The binder covers a largely helical surface of the G10 protein from leotiomyceta, where hydrophobic side chains lie among charged residues and neighboring loops.

The target's sequence: MPPVRTSRNRKPPPAGFDDIEDTLLEFSNKMKDAENAPHEGKKKHEVLWPIFQISHQRSRYIYDLYYEKEAISKQLYDWLLKNNYADANLIAKWKKQGYEKLCCLRCIQTKETNFNATCICRVPKAQLKEDQMIQCVSCGCRGCASSD

The starting binder, a 73-residue minibinder: GMSEEEEYRLVRRMLEEFFREKGISYTEEELEILSRQAHYLLRMEFGGVEEEEAREKIRSFLENLYKYRFKNQ

Backbone model:
């Protein structure tokens, strides 16, 4: 959850923040619950998956408010991005054809794969074997191809 | 500030040092995955770190991850 210390003391948030503040607080509380949830049977990277998933959900919430519902102003939207309430780079990818459901930026960074290949979670389910188990190592996503 | 790649390299180095300090075993694959995860989460929390504060913020961030994620192996 991003710190809001400086923005709260010097400038009030833009108009409209009151309308979404409770929902943003819900994401903050989900993050705290996920941070406090122990799990003995999980690998170290799997323990972090809930944090990534909640961050993704919060980014999607803000994306939907601005681009799909047109329910918040550009001023408020820009302020939310500047204050790290959402992943601006991920949102930018969601606007591109083929990336509308992208789970995280790491899944499409070819420098990270040594073979210029994307993560298996980007493969449409129709191209996978019926019993093939897939999961993104970064965030635990089980598939984020836009055609699914 | 620091470039994103410079941040990543520092996060990876500090995470490896942190694991060795805490007696946590790891493979190179695990370190790579966890370093990329930790770097991403650090950027989401802080937006990036300035060079003069980087080690302090990264260390504090890793201590929090350890407290809630790795201590109960």
């Amino acid at each position: 959850m991003p710190p809001v210390r400086t923005s709260r003391n010097r400038k009030p948030p833009p108009a409209g923040f009151d309308d979404i503040e409770d929902t943003l607080l819900e994401f903050s509380n989900k993050m705290k619950d996920a941070e406090n949830a122990p799990h003995e049977g999980k690998k170290k990277h799997e323990v972090l998956w809930p944090i990534f998933q909640i961050s993704h959900q919060r980014s999607r919430y803000i994306y939907d408010l601005y681009y799909e519902k047109e329910a918040i102003s550009k001023q408020l939207y820009d302020w939310l991005l500047k204050n790290n309430y959402a992943d601006a780079n991920l949102i930018a990818k969601w606007k591109k054809q083929g990336y509308e459901k992208l789970c995280c930026l790491r899944c499409i960074q070819t420098k990270e794969t040594n073979f210029n290949a994307t993560c298996i979670c980007r493969v449409p389910k129709a191209q996978l074997k019926e019993d093939q188990m897939i999961q993104c190592v970064s965030c635990g996503c089980r598939g984020c191809a836009s055609s699914d | 500030g620091m470039s994103e790649e410079e941040e990543y390299r520092l996060v990876r180095r500090m995470l490896e040092e942190f694991f060795r300090e805490k007696g946590i075993s790891y493979t190179e694959e695990e370190l790579e995955i966890l370093s990329r995860q930790a770097h991403y989460l650090l950027r989401m929390e802080f937006g990036g770190v300035e060079e003069e504060e980087a080690r302090e913020k990264i260390r504090s961030f890793l201590e929090n991850l350890y407290k809630y994620r790795f201590k109960n192996q």

All structures and binding effects here are computed predictions; none is measured. Every replacement is in the binder, and each mutant is built from and compared with the reference, the best design so far.

Binder Glu32 has no stable partner, while Met44 rests on target Asp87. With Glu32→Tyr + Met44→Lys, does the binder become less sticky? Yes, it is predicted to be far less sticky. No reliable pose emerges, so contacts cannot explain the loss, and neither replacement can be singled out.

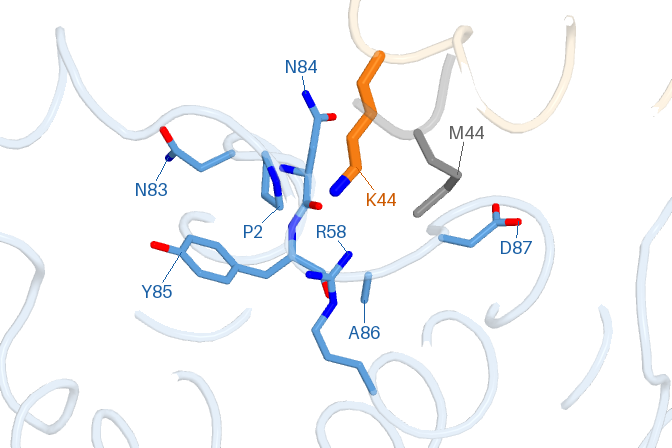
Met44→Lys is overlaid on the reference pose near target Asn84 and Asp87, with the old side chain gray, the new one orange and target residues blue. Only one of the repeated predictions is pictured each time, with dashes for its possible hydrogen bonds; the text follows the consensus of the predictions, so the two can differ.

Binder Ile33 lies against target His45 and Val137, and binder Tyr68 grazes target Glu35 and Asn36. Would Ile33→Trp + Tyr68→Asn disrupt binding? Yes, predicted binding is severely disrupted. In a different pose, Trp33 meets target Ile51, Phe52 and Ser55, while Asn68 touches target Asn36 and hydrogen-bonds to the Glu35 backbone. Tryptophan may be too bulky for the original site, though it is not tested alone.

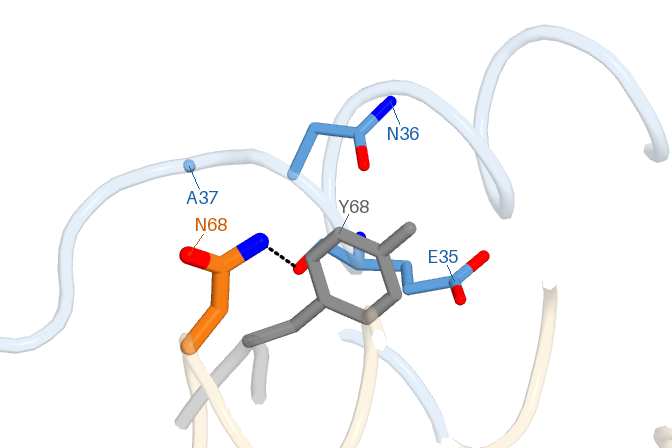
Tyr68→Asn is shown beside target Glu35, Asn36 and Ala37.

Binder Leu65, in helix 3, just reaches target Leu48. With Leu65→Trp, is binding tightened or loosened? Greatly loosened, by the look of the model. Trp65 contacts target His39, Lys44 and Val47, the pose shifts, and binder Leu34 leaves target His45. The large ring probably displaces the binder to make room.

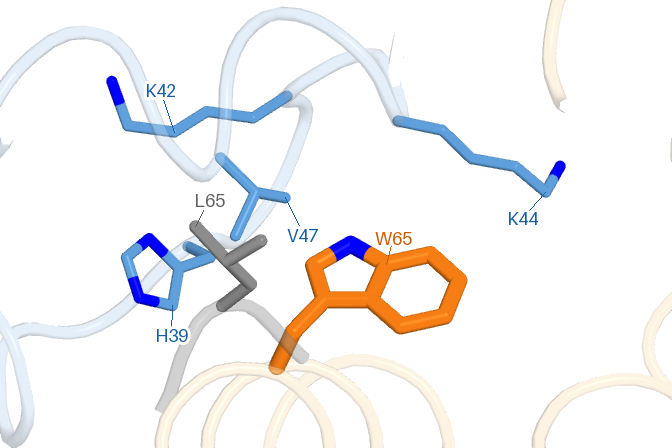
Leu65→Trp appears near target His39, Lys44 and Val47, with the old binder overlaid on the new pose.

Binder Tyr68 only brushes target Glu35 and Asn36. Does Tyr68→Leu make the binder less sticky? No, it is predicted to be about equally sticky. Leu68 rests against target Glu35, suggesting that this light contact needs no aromatic ring in the present pose.

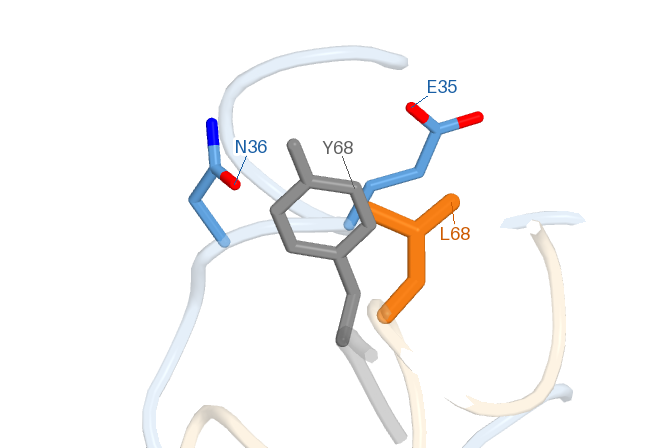
Tyr68→Leu is shown with target Glu35 and Asn36.

Binder Glu30, in helix 2, makes glancing contact with target Lys44. Would Glu30→Asp disrupt binding? No, modelled binding looks undisturbed. Aspartate keeps both the negative charge and the faint contact, so little seems to change.

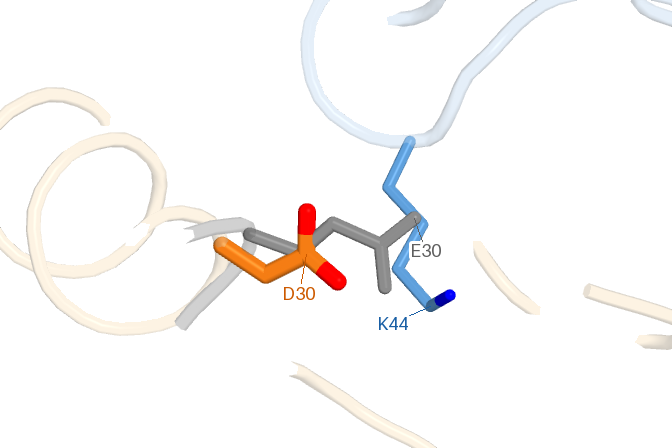
Glu30→Asp is shown beside target Lys44.

Binder His39, in helix 2, has no lasting target contact. With His39→Leu, is binding tightened or loosened? Seemingly neither, in the prediction. Leu39 also lacks a partner. The pose shifts, with gains and losses that may cancel: binder Glu30 forms a salt bridge with target Lys44, while binder Arg69 leaves target Leu48.

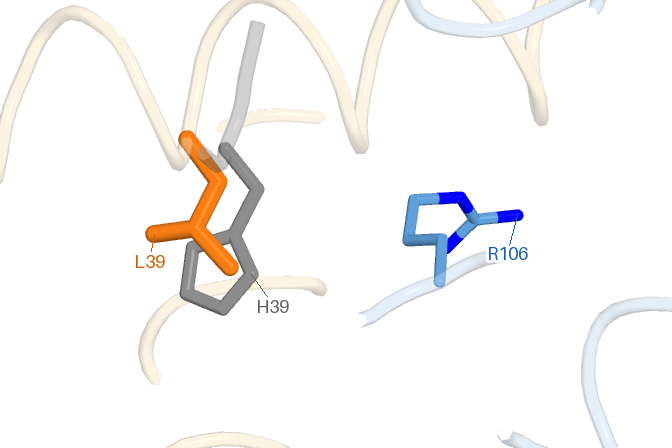
His39→Leu is drawn with target Arg106.

Binder Met44, in helix 2, leans on target Asp87. With Met44→Tyr, does the binder become less sticky? Yes, it is computed to be less sticky. Tyr44 touches target Asn84 and hydrogen-bonds to Asp87, but the pose shifts and binder Tyr40 loses its packing against that aspartate. The new bond may not repay the rearrangement.

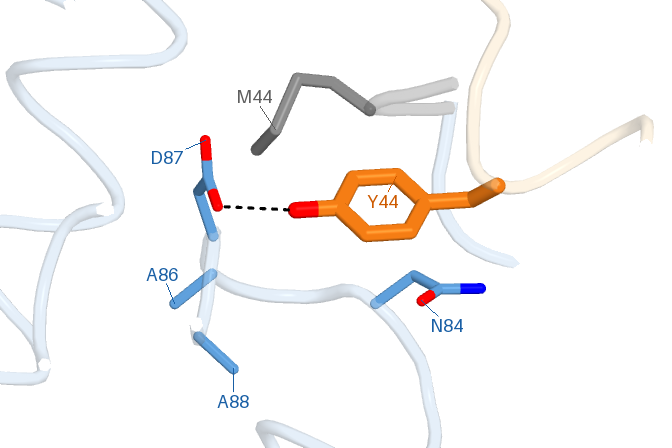
Met44→Tyr appears near target Asn84 and Asp87, with the old binder overlaid on the new pose.

Binder Ala38, in helix 2, makes no consistent target contact. Would Ala38→Leu disrupt binding? No, it enhances predicted binding, and this mutant becomes the reference. Leu38 reaches target Leu48, plausibly covering hydrophobic surface that alanine cannot. As the pose adjusts, target Lys44 gains packing from binder Phe19 and a salt bridge with binder Glu30.

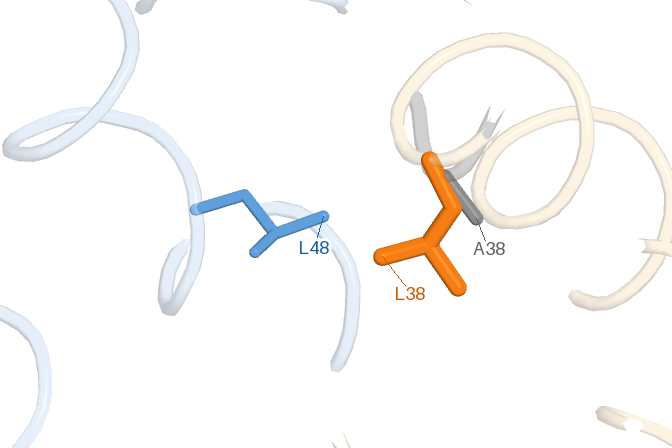
Ala38→Leu is shown beside target Leu48.

Binder Glu45 skims target Met31 and Arg58, and binder Tyr66 grazes target Lys44. With Glu45→Gln + Tyr66→Thr, is binding tightened or loosened? Tightened, according to the model, and both replacements join the reference. Gln45 touches target Met1, while Thr66 has no regular partner. Binder Leu65 and Arg69 gain backbone hydrogen bonds to target His39 and Gly41, respectively. The binder's tail may settle better along this target loop, but neither replacement can claim the credit alone.

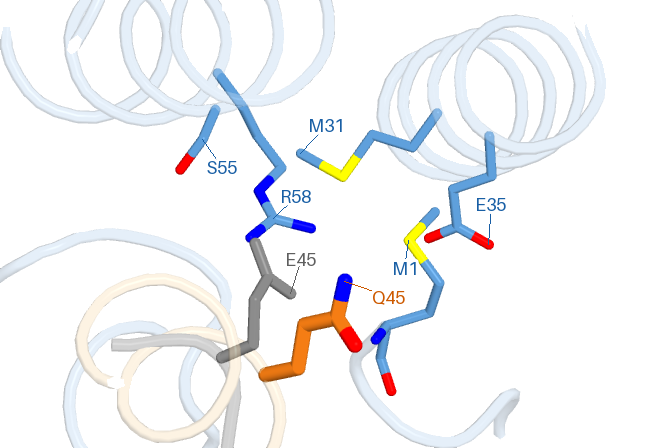
Glu45→Gln is drawn with target Met1, Met31 and Arg58.

Binder Leu42, in helix 2, has no persistent target contact. Does Leu42→Phe make the binder less sticky? No, it is expected to be about as sticky. Phe42 finds no partner either, which probably explains the indifference, and leucine stays.

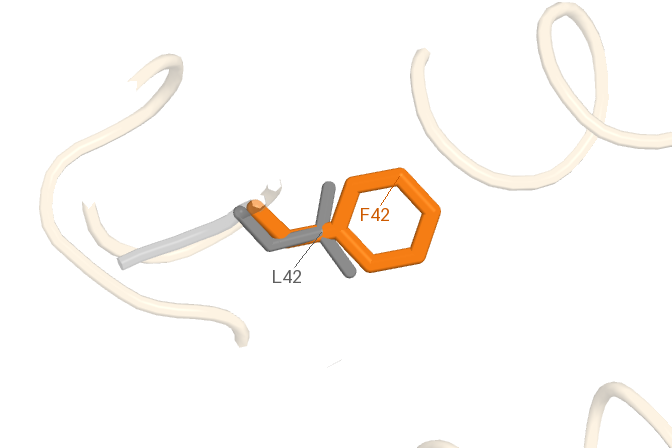
Leu42→Phe is shown with no target residue near enough to draw.

Binder Phe70, in the tail, lies against target Lys44 and Val47. Would Phe70→Asp disrupt binding? Yes, predicted binding is disrupted. Asp70 keeps neither contact, and binder Leu65 and Tyr68 lose interactions with target His39. The ring likely steadies the tail through nonpolar packing that a small, charged side chain cannot supply.

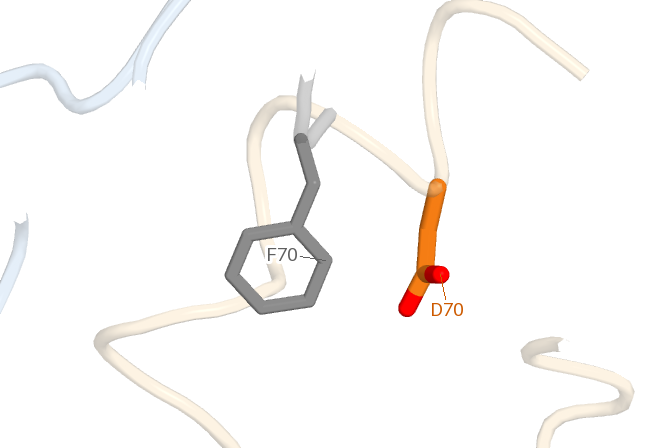
Phe70→Asp is shown with the old binder overlaid on the new pose and no target residue near enough to draw.

Binder Leu34 contacts target Lys44 and Leu48, while binder Phe70 contacts target Lys44 and Val47. With Leu34→Phe + Phe70→Ile, is binding tightened or loosened? Loosened, by the look of the prediction. Phe34 keeps the same partners, but Ile70 only grazes its own. This fits a need for the ring at position 70, although Phe34 may share the blame.

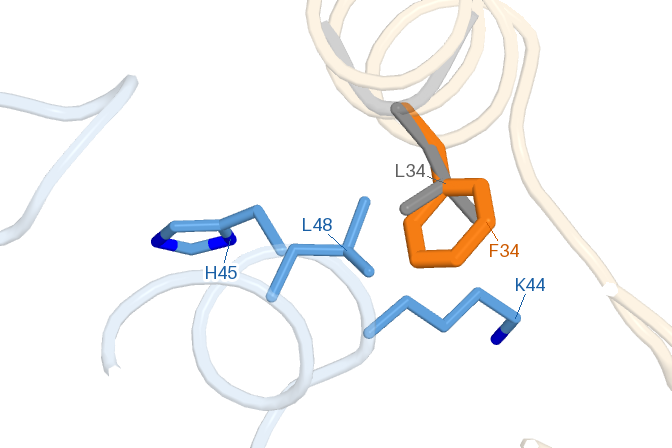
Leu34→Phe appears beside target Lys44, His45 and Leu48.

Binder Gln37 nestles against target Leu48 and Phe52 and hydrogen-bonds to the target backbone at His45, Val137 and Ser138; binder Arg69 bonds through its backbone to target Glu40 and Gly41. With Gln37→Asp + Arg69→Phe, does the binder become less sticky? Yes, less sticky in the model. In a shifted pose, Asp37 forms a salt bridge with target Arg106 and a hydrogen bond with Ser138, while Phe69 meets target Lys44 and Val47. These gains apparently fail to replace the backbone bonds, though the two replacements' effects cannot be separated.

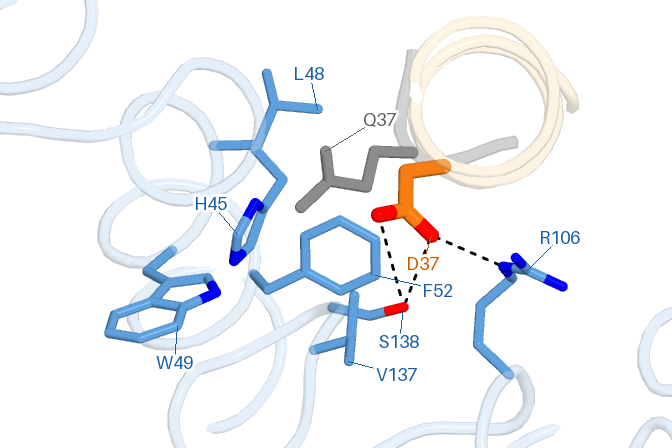
Gln37→Asp is shown among target His45, Phe52, Arg106 and Ser138.

Binder Asn64, in helix 3, hydrogen-bonds to target Asn36 and, through its backbone, to target His39. Would Asn64→Asp disrupt binding? Yes, computed binding suffers. Asp64 loses those bonds and sits near target Glu35, where the negative charges probably repel.

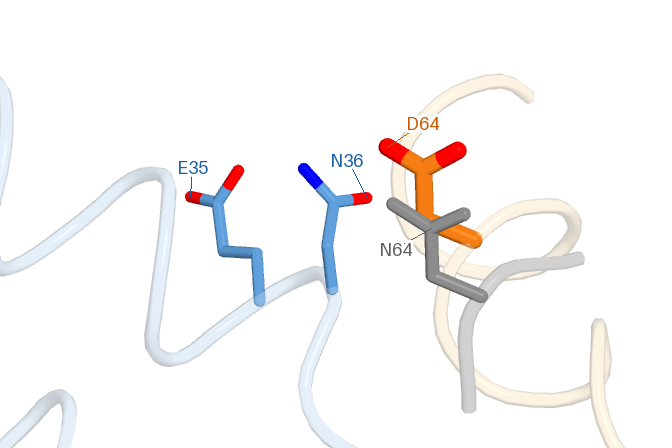
Asn64→Asp is shown beside target Glu35 and Asn36.

Binder Lys57, in helix 3, has no settled target partner. With Lys57→Glu, is binding tightened or loosened? Seemingly neither, as modelled, so lysine stays. Glu57 touches target Pro3 while binder Leu65 leaves target Leu48, perhaps an even trade.

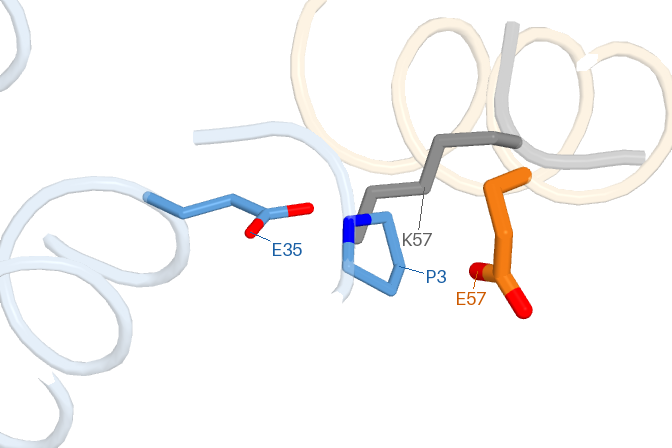
Lys57→Glu is drawn with target Pro3 and Glu35.

Binder Gln37 bonds to the target backbone at His45, Val137 and Ser138, and binder Lys71 runs along target Gly41, Lys42 and Lys43. Does Gln37→Asn + Lys71→Leu make the binder less sticky? Yes, it is predicted to be far less sticky. Leu71 preserves lysine's contacts, whereas Asn37 retains only the bond to target Ser138 among glutamine's hydrogen bonds. The shorter amide is the likelier cause, though it is not tested alone.

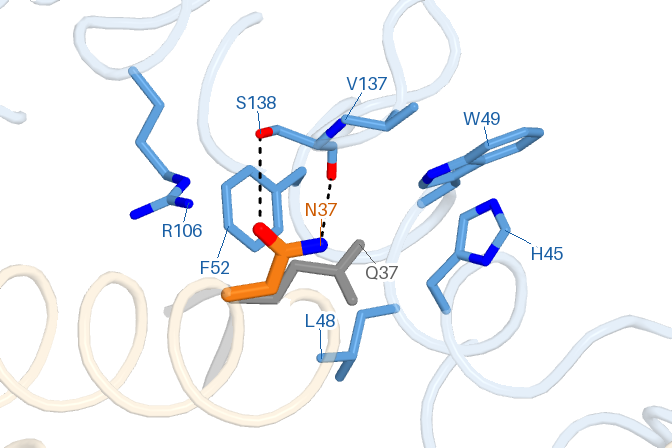
Gln37→Asn appears among target His45, Phe52, Val137 and Ser138.

Binder Phe18, in helix 1, makes no sustained target contact. Would Phe18→Met disrupt binding? No, it enhances modelled binding and enters the reference. Met18 has no target partner either, but binder Leu34 regains target His45, binder Phe61 meets target Val47, and binder Lys57 forms a salt bridge with target Glu35. Direct contacts do not explain the gain; repacking within the binder might.

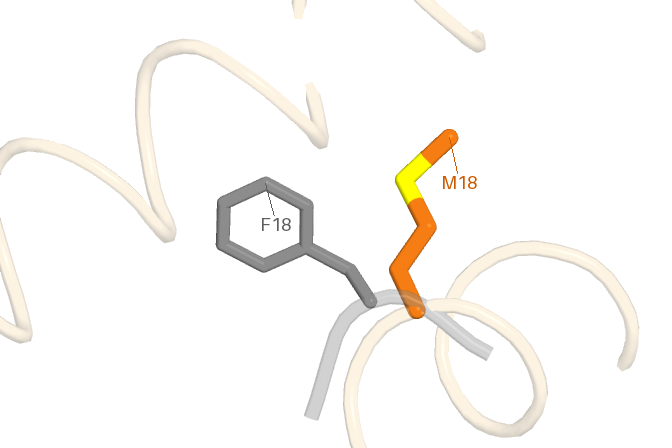
Phe18→Met is shown with no target residue within drawing range.

Binder Tyr68 now rests on target Pro38 and His39. With Tyr68→Phe, is binding tightened or loosened? Loosened, the model suggests. Phe68 keeps both partners, but the contacts just gained by binder Leu34, Lys57 and Phe61 disappear. Local contacts do not reveal why the hydroxyl would matter, and leucine is tolerated here in the starting design, so the effect may depend on context.

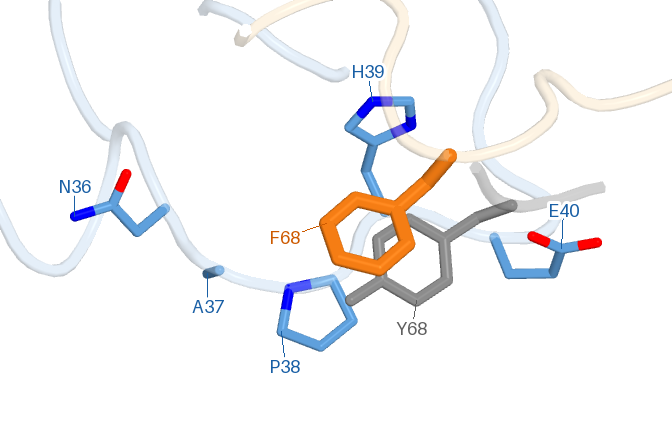
Tyr68→Phe is shown beside target Pro38 and His39.

The best design overall carries Phe18→Met + Ala38→Leu + Glu45→Gln + Tyr66→Thr. It is predicted to bind far better than the start, with a confidently modelled interface.

Its sequence: GMSEEEEYRLVRRMLEEMFREKGISYTEEELEILSRQLHYLLRMQFGGVEEEEAREKIRSFLENLTKYRFKNQ

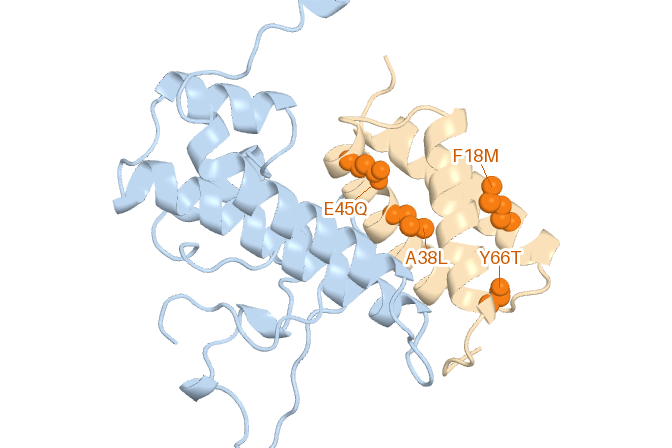
The final complex shows the target in pale blue and the binder in pale orange, with side chains that differ from the start as orange spheres.

The predictions favor a binder whose helix 2 covers target Leu48, Ile51 and Phe52 with leucines at 38 and 41 and a tyrosine at 40, which also hydrogen-bonds to target Asp87. Binder position 37 appears to need glutamine, long enough to bond to the target backbone at both His45 and Ser138. Around target Lys44, the favored design places hydrophobic Phe19, Leu34, Leu65 and Phe70 alongside acidic Glu30. Near target Glu35 it keeps neutral Asn64, and against target Pro38 and His39 it lays Tyr68. Binder Met18 and the Gln45 and Thr66 pair are also favored, perhaps indirectly.

In the binder, the predictions argue against tryptophan at 65, tyrosine at 44, aspartate at 64 or 70 and phenylalanine at 68. On the weaker evidence of paired replacements, they also discourage extra bulk at 33 and a shorter side chain at 37.